# Nanobody variants against a hydrogenase maturation protease

The target was a hydrogenase maturation protease from Sulfolobaceae.

Target sequence: MDLTGPPTLAALGYLYQGDYSIPLRAMEELRREGLEVLDLSLGAFKAASLLQHVSPSILVILTAERRGKRELRLYRPGGVVSPFSTWMEISTSVKAYYMDVDTFLKVSRSLGVLPDLTLVLECEVERDEGMELSQWGKECLRMMKEKAMELLRDTSVISTTPLRDLE

Starting nanobody, numbered sequentially along the chain: QVQLVESGGGMVQPGGSLRLSCAASGFDFRYYYMSWVRRAPGKGPEWVSTISGITGTTDYADSVKGRFTISRDNAKNTLYLQMNSLKPEDTALYYCAKGGEGKDGNYDYWGQGTQVTVSS

In silico complex, binder last:
């Protein structure tokens, strides 16, 4: 009996912060097409509880982050370059309305709820405020939806997906 | 190609029970919200209930809460609706639909329906 759940899409994003909202918009659009996508944006404890309950065999996180290069990125979380030094660092992140992708991944791993087989599908952020996506953000949203569906259908891609260390 | 085949309808007296089934094929059932929608004579479609594929979260129209229970068996690609305490106003053609909550009844894929008739 397989005690883990199926491969699962999840979204980590933030409304009202421009392109940081891309993953939540992707989630809404995929849900309108009938596909279930988990929402990891409701706080660290809620996200951890959800991940533990579902226990996906492969987790695909849809997200957005500013890395400085206009692209849609696909990677697996690698080693931790900047480990947490204190609970104060975690407390500061929880207090903010936004938790960056690397911090979320480090927290989830520390709590033991991040699946070993995790893919991060990440749009570059150009606009970081307001209700509207940038022109790039609109294009990346479209690509993210297509890639997310592709990843659910072909789990073998994880073996060739590069690692990216967590800052 | 998506196929949804409903069954289990029939005639019952008020206060009775029925269990509807929907056999699904042509898509990966596990990942999708599934819904029951009904159409009473002379009316448009009315959303009844939705269940998610992964978390198993359920939602119901106010008119059926406490009386109807939606469930699914992902291993058998089958959706169910247990209907208890049936009322004459539950009389309708019941459809299985692929998709999430249907406030406006806008689904891309429906079955052909199964008739439920509650008559006193």
């Amino acid at each position: 009996m397989d005690l883990t759940g199926p491969p699962t899409l999840a979204a980590l994003g933030y409304l009202y912060q421009g392109d940081y909202s891309i993953p939540l918009r992707a989630m809404e659009e995929l849900r309108r097409e009938g596909l279930e996508v988990l929402d990891l944006s409701l706080g660290a404890f809620k996200a951890a509880s959800l991940l533990q309950h579902v226990s996906p065999s492969i987790l695909v996180i849809l997200t957005a982050e500013r890395r400085g290069k206009r692209e849609l990125r696909l990677y697996r979380p690698g080693g931790v370059v900047s480990p947490f030094s204190t609970w104060m660092e975690i407390s500061t992140s929880v207090k903010a309305y936004y938790m960056d992708v690397d911090t979320f991944l480090k927290v989830s791993r520390s709590l033991g709820v991040l699946p070993d087989l995790t893919l991060v599908l990440e749009c570059e952020v150009e606009r970081d405020e307001g209700m509207e996506l940038s022109q790039w953000g609109k294009e990346c949203l479209r690509m993210m939806k297509e890639k997310a569906m592709e990843l659910l259908r072909d789990t073998s891609v994880i073996s060739t997906t590069p690692l990216r260390d967590l800052e | 190609q998506v196929q949804l085949v409903e069954s289990g309808g029939g005639m019952v007296q008020p206060g009775g029970s029925l269990r509807l089934s929907c056999a699904a094929s042509g898509f990966d059932f596990r990942y999708y919200y599934m819904s029951w929608v009904r159409r009473a004579p002379g009316k448009g479609p009315e959303w009844v209930s939705t269940i998610s594929g992964i978390t198993g979260t359920t939602d119901y129209a106010d008119s059926v809460k406490g009386r109807f229970t939606i469930s699914r068996d992902n291993a058998k690609n089958t959706l169910y609706l247990q209907m208890n305490s049936l009322k004459p106003e539950d009389t309708a053609l019941y459809y299985c639909a692929k998709g999430g909550e249907g406030k406006d009844g806008n689904y891309d894929y429906w079955g052909q329906g199964t008739q439920v008739t509650v008559s006193s």

Every structure and every verdict on binding here came from computation, not measurement.

## R to E at position 30 and Y to N at position 33

The first mutant changed two residues in the binder's CDR1. R30 lay against target P6, while Y33 touched target G34, L35 and E36 and shared a backbone hydrogen bond with G34. The calculation strongly disfavored the pair, so the starting design remained the baseline. The mutant could not be placed reliably on the target. Losing the aromatic ring may have mattered, but the two mutations were not separated.

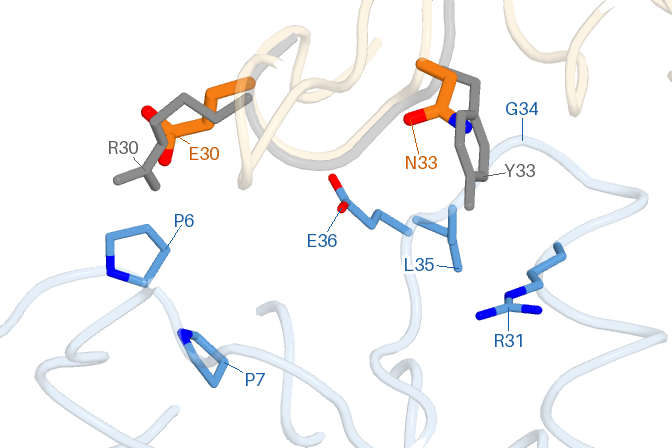
R to E at position 30 and Y to N at position 33, with old side chains gray, new ones orange, and target P6, P7, R31, G34, L35 and E36 blue. Here and below, any dashes link polar atoms that lie close in one sampled model; some don't hold up in repeat predictions, and the text doesn't count them.

## G to Y at position 53

In the binder's CDR2, G53 hydrogen-bonded through its backbone to target E36. Tyrosine was predicted to destabilize the complex severely and was dropped. No dependable binding geometry emerged, perhaps because a bulky ring could not fit where the loop approached the glutamate.

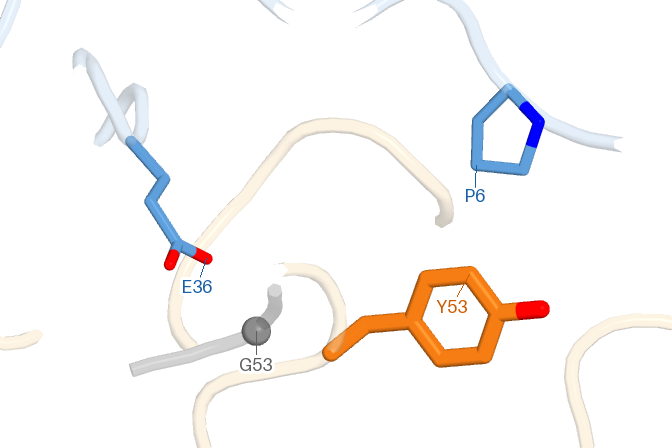
G to Y at position 53, with target P6 and E36.

## Y to L at position 31

Binder Y31 rested against target P6, P7, L35 and L152, and its backbone paired with that of target E36. With leucine the modelled interaction got stronger, and this mutant became the baseline. L31 kept all of those contacts except the one with P7. A smaller side chain may have suited this largely nonpolar patch better.

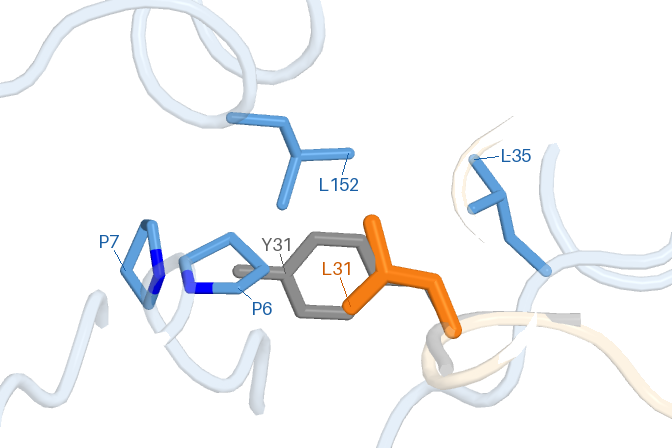
Y to L at position 31, with target P6, P7, L35 and L152.

## Y to F at position 33

This mutation removed the hydroxyl from binder Y33, which touched target L35 and E36 and bonded to the backbone of target G34. It was expected to hurt and was not kept. F33 made the same contacts, but binder T55 lost a hydrogen bond to target E36. The hydroxyl may therefore have helped organize the polar groups around that glutamate.

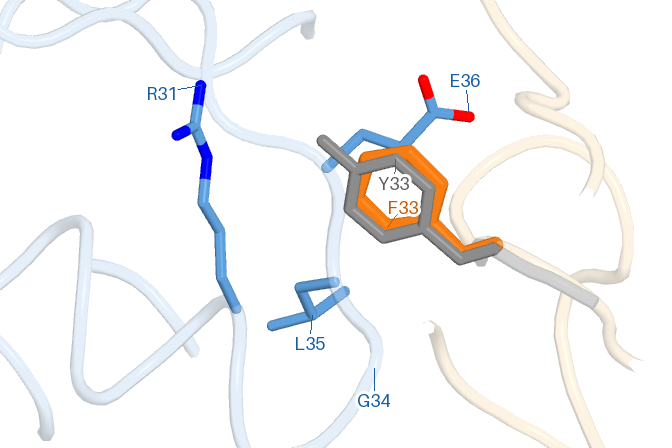
Y to F at position 33, with target R31, G34, L35 and E36.

## Y to V at position 32

The neighboring binder residue, Y32, lay across target G34 and L35. Valine was heavily disfavored by the calculation, and the baseline stood. The mutant's placement was too uncertain for contacts to be read. A short, branched side chain probably could not cover the surface that the ring had covered.

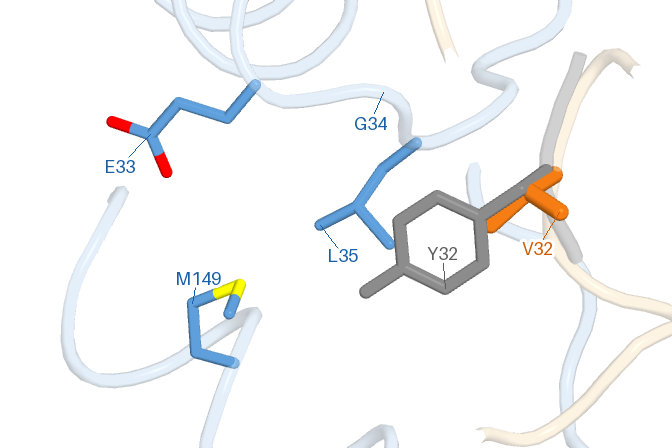
Y to V at position 32, with target E33, G34, L35 and M149.

## E to Y at position 101

E101, in the binder's CDR3, had no consistent contact with the target. Tyrosine was predicted to stabilize the complex and joined L31 in the baseline. Y101 settled against target R31 and R32, plausibly because a broad ring pairs well with the long, flat-ended side chains of arginine. Elsewhere, binder Y33 gained contact with target G34 and binder T55 with target E36, while binder L31 lost contact with target L35.

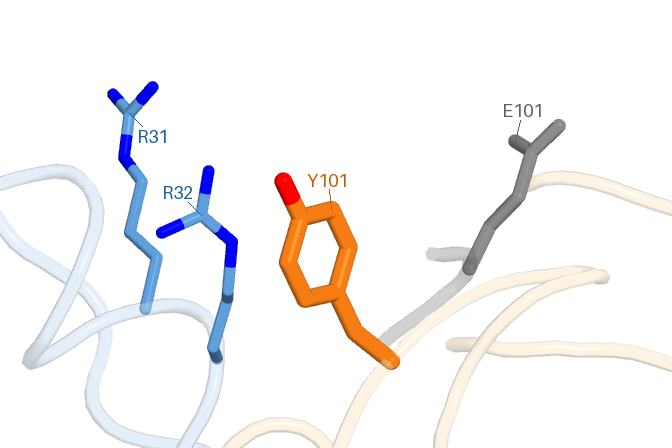
E to Y at position 101, with target R31 and R32.

## L to N at position 31 and S to A at position 52

In this baseline, binder L31 touched target P6 and paired with the backbone of target E36. Binder S52 lay against E36 and hydrogen-bonded to it. The calculation favored the double mutant, and both mutations were carried forward.

N31 kept the backbone pairing, touched target L152 and formed a hydrogen bond to the backbone of target P7. A52 only grazed E36. The asparagine's new bond may have outweighed the loss of the serine's, though neither mutation was tested alone.

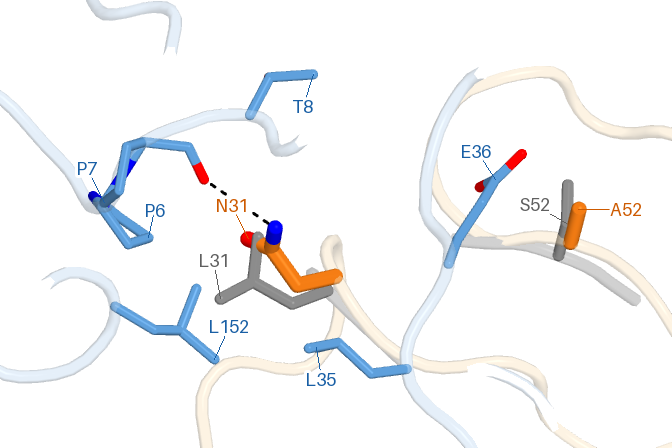
L to N at position 31 and S to A at position 52, with target P6, P7, T8, L35, E36 and L152.

## G to D at position 53

Binder G53 still offered its backbone to target E36. With aspartate the modelled interaction became far weaker, so glycine stayed. The mutant had no trustworthy docked arrangement. Repulsion from the glutamate could have contributed, but uncharged tyrosine had also fared badly, which suggested a need for glycine's small size or backbone freedom.

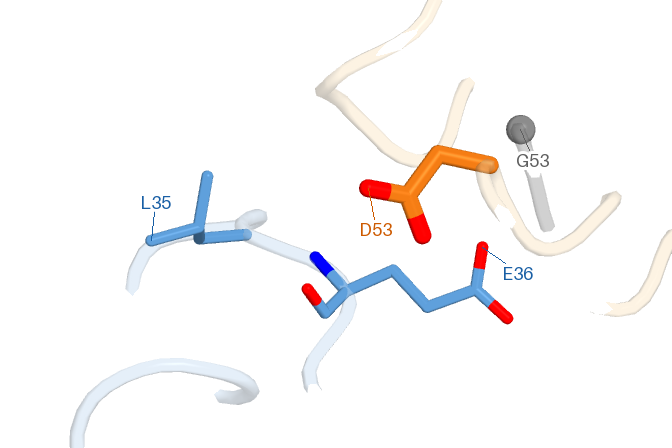
G to D at position 53, laid onto the earlier design's pose, with target L35 and E36.

## I to N at position 54

Binder I54 sat against target T8, E36 and V54 and made a backbone hydrogen bond to E36. Asparagine was expected to hurt considerably and was set aside.

Yet N54 kept the backbone bond, still touched target T8 and V54, and added hydrogen bonds to T8 and E36. Binder T55 also gained a backbone bond to target H53. The contacts alone did not explain the result. Possibly the new bonds failed to repay the cost of taking an amide out of water and giving up a hydrophobic side chain.

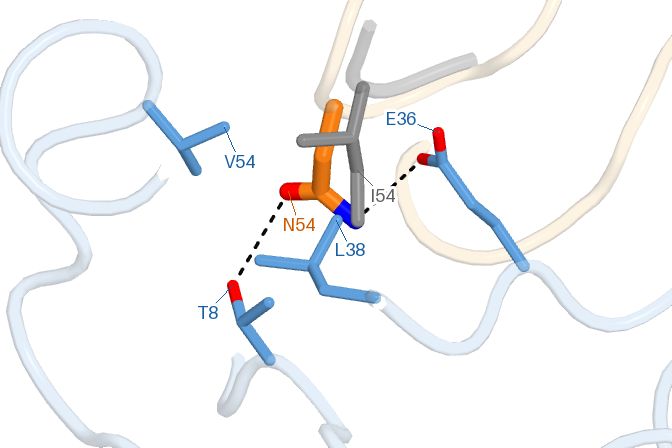
I to N at position 54, with target T8, E36, L38 and V54.

## Y to Q at position 101

The ring of binder Y101 leaned on target R31 and R32. Glutamine was predicted to destabilize the complex, and tyrosine was retained. Q101 found no lasting partner, and binder Y33 lost its packing against target G34. A flexible polar side chain apparently could not replace the ring.

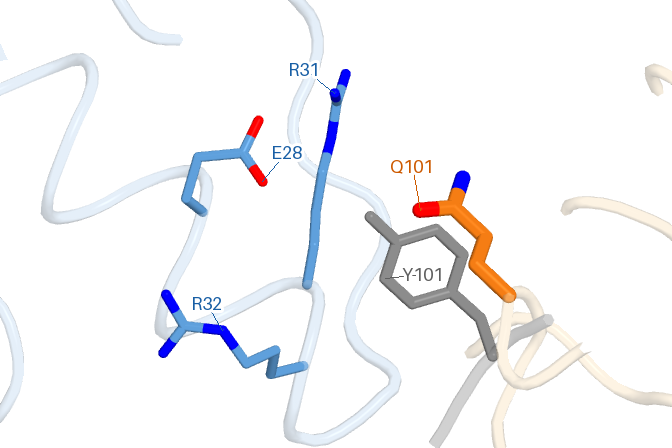
Y to Q at position 101, with target E28, R31 and R32.

## A to G at position 52

Binder A52 made only glancing contact with target E36. Removing its methyl group left the modelled interaction about the same, and the baseline kept alanine. G52 likewise just brushed the glutamate, so the methyl seemed to contribute little.

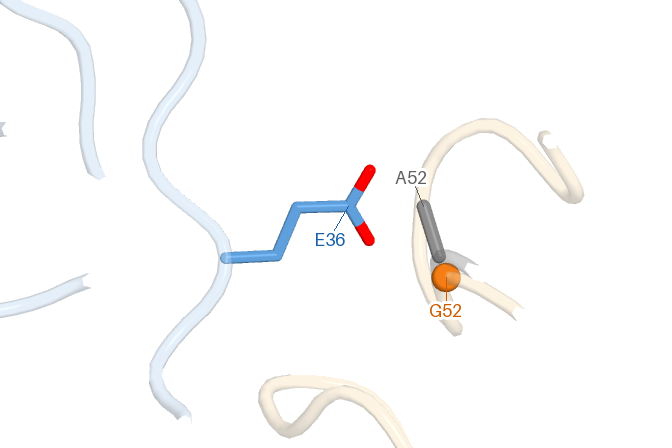
A to G at position 52, with target E36.

## R to K at position 30

By this stage binder R30 was hydrogen-bonded to target T8. The calculation had no clear preference between arginine and lysine, and R30 stayed. K30 made no persistent target contact, which suggested that the bond was dispensable, at least when the positive charge was preserved.

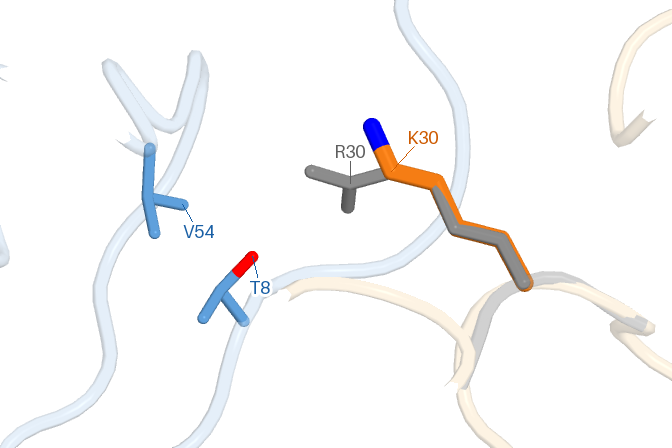
R to K at position 30, with target T8 and V54.

## Y to L at position 33

Binder Y33 now spanned target R31, G34, L35 and E36, with its backbone bonded to G34. Leucine made the modelled interaction much weaker and was not adopted. L33 held only the backbone bond, and binder Y101 lost contact with target R31. The ring at position 33 thus appeared both to cover the target loop and to support the nearby CDR3 contact.

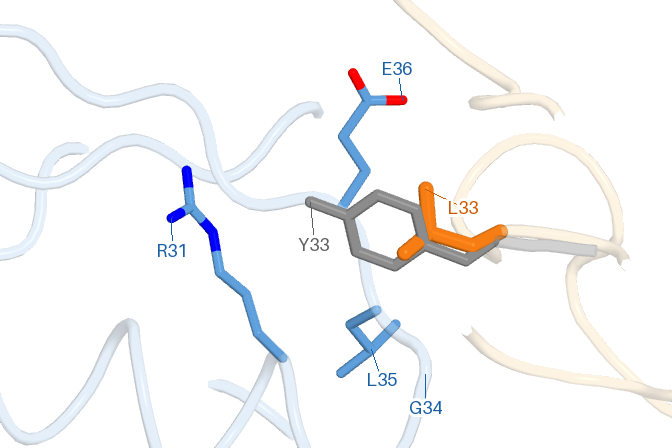
Y to L at position 33, with target R31, G34, L35 and E36.

## Y to F at position 32

Binder Y32 continued to cover target G34 and L35. Phenylalanine was expected neither to help nor to hurt, so the baseline was unchanged. F32 preserved both contacts, and binder Y101 gained a hydrogen bond to target E28. Taken with the valine mutant, this suggested that the ring mattered here and the hydroxyl did not.

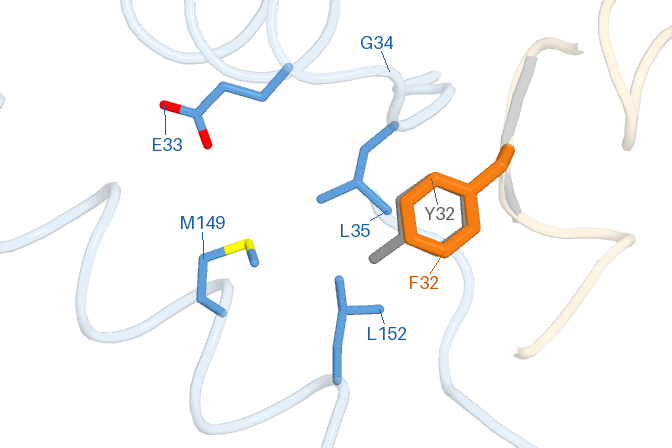
Y to F at position 32, with target E33, G34, L35, M149 and L152.

## Y to V at position 101

This mutant put a small hydrophobic residue where binder Y101 met target R31 and R32. It was disfavored by the calculation and went no further. V101 did not engage the target consistently. Hydrophobic character alone seemed insufficient without the reach and flat face of a ring.

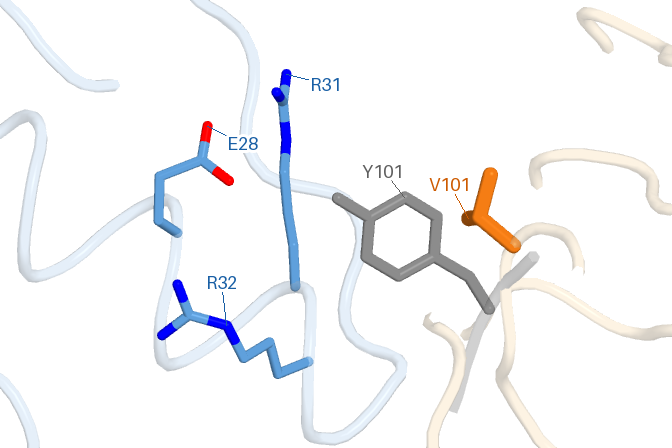
Y to V at position 101, with target E28, R31 and R32.

## N to Y at position 31 and Y to E at position 101

Two starting residues were restored together. Binder N31 had bonded to the backbones of target P7 and E36 and touched target L152, while binder Y101 had rested on target R31 and R32. The combination was predicted to destabilize the complex greatly, and neither mutation was kept.

Binder Y31 retained both hydrogen bonds and touched target P6, L35 and L152. E101 reached only target R31, and binder I54 lost its packing against target E36. The outcome agreed with the earlier results at both positions, but the loss could not be divided between them.

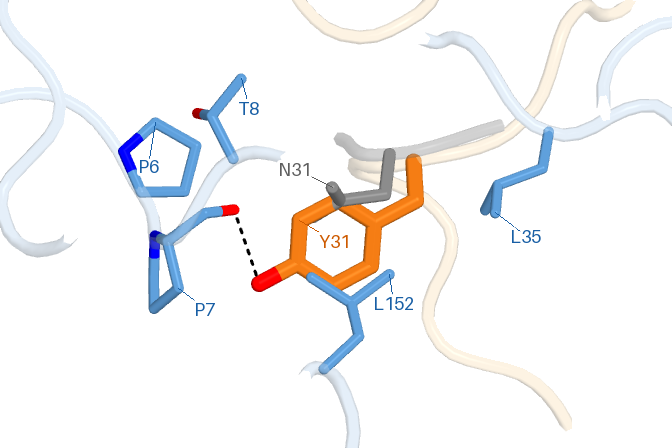
N to Y at position 31, with target P6, P7, T8, L35 and L152.

## K to E at position 103

K103, in the binder's CDR3, had no regular partner on the target. Reversing its charge was expected to hurt, so lysine remained. E103 had no regular partner either, and binder A52 gained contact with target E36. These contacts did not account for the outcome, although longer-range repulsion from the site's glutamates was one possibility.

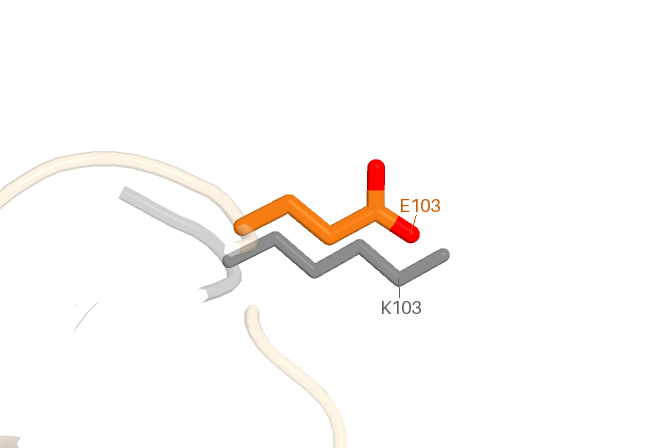
K to E at position 103, with no target residue close enough to be drawn.

## The resulting design and the target's preferences

The best design overall carried Y to N at position 31, S to A at position 52 and E to Y at position 101. Its modelled interaction was far stronger than that of the start, and its interface was predicted with confidence.

Final sequence: QVQLVESGGGMVQPGGSLRLSCAASGFDFRNYYMSWVRRAPGKGPEWVSTIAGITGTTDYADSVKGRFTISRDNAKNTLYLQMNSLKPEDTALYYCAKGGYGKDGNYDYWGQGTQVTVSS

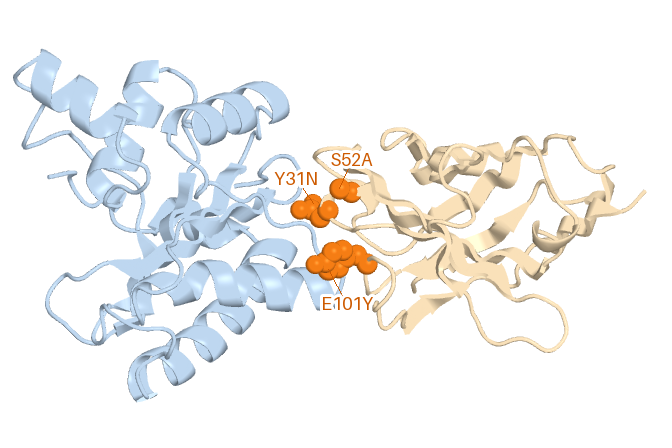
The whole final complex, with the target pale blue, the binder pale orange and side chains that differ from the start shown as orange spheres.

The predictions favored a binder built around the target loop of G34, L35 and E36. In CDR1, binder N31 and Y33 paired with that loop's backbone. Position 33 did best with tyrosine, as phenylalanine was disfavored and leucine much more so. Position 32 accepted tyrosine or phenylalanine but not valine. At position 31, leucine was preferred to tyrosine, and asparagine, which reached the backbone of target P7, ranked higher still when introduced with A52.

In CDR2, binder G53, I54 and T55 surrounded target E36 with hydrogen bonds. The calculation favored glycine at position 53 and hydrophobic isoleucine at position 54, beside target T8 and V54. T55 was never varied. Position 52 tolerated alanine or glycine, and position 30 in CDR1 tolerated arginine or lysine.

In CDR3, the predictions favored an aromatic side chain at position 101, where tyrosine lay against target R31 and R32 and outranked glutamate, glutamine and valine. They argued against removing the rings at binder positions 32, 33 and 101, adding a side chain at 53, making 54 polar or reversing the charge at 103.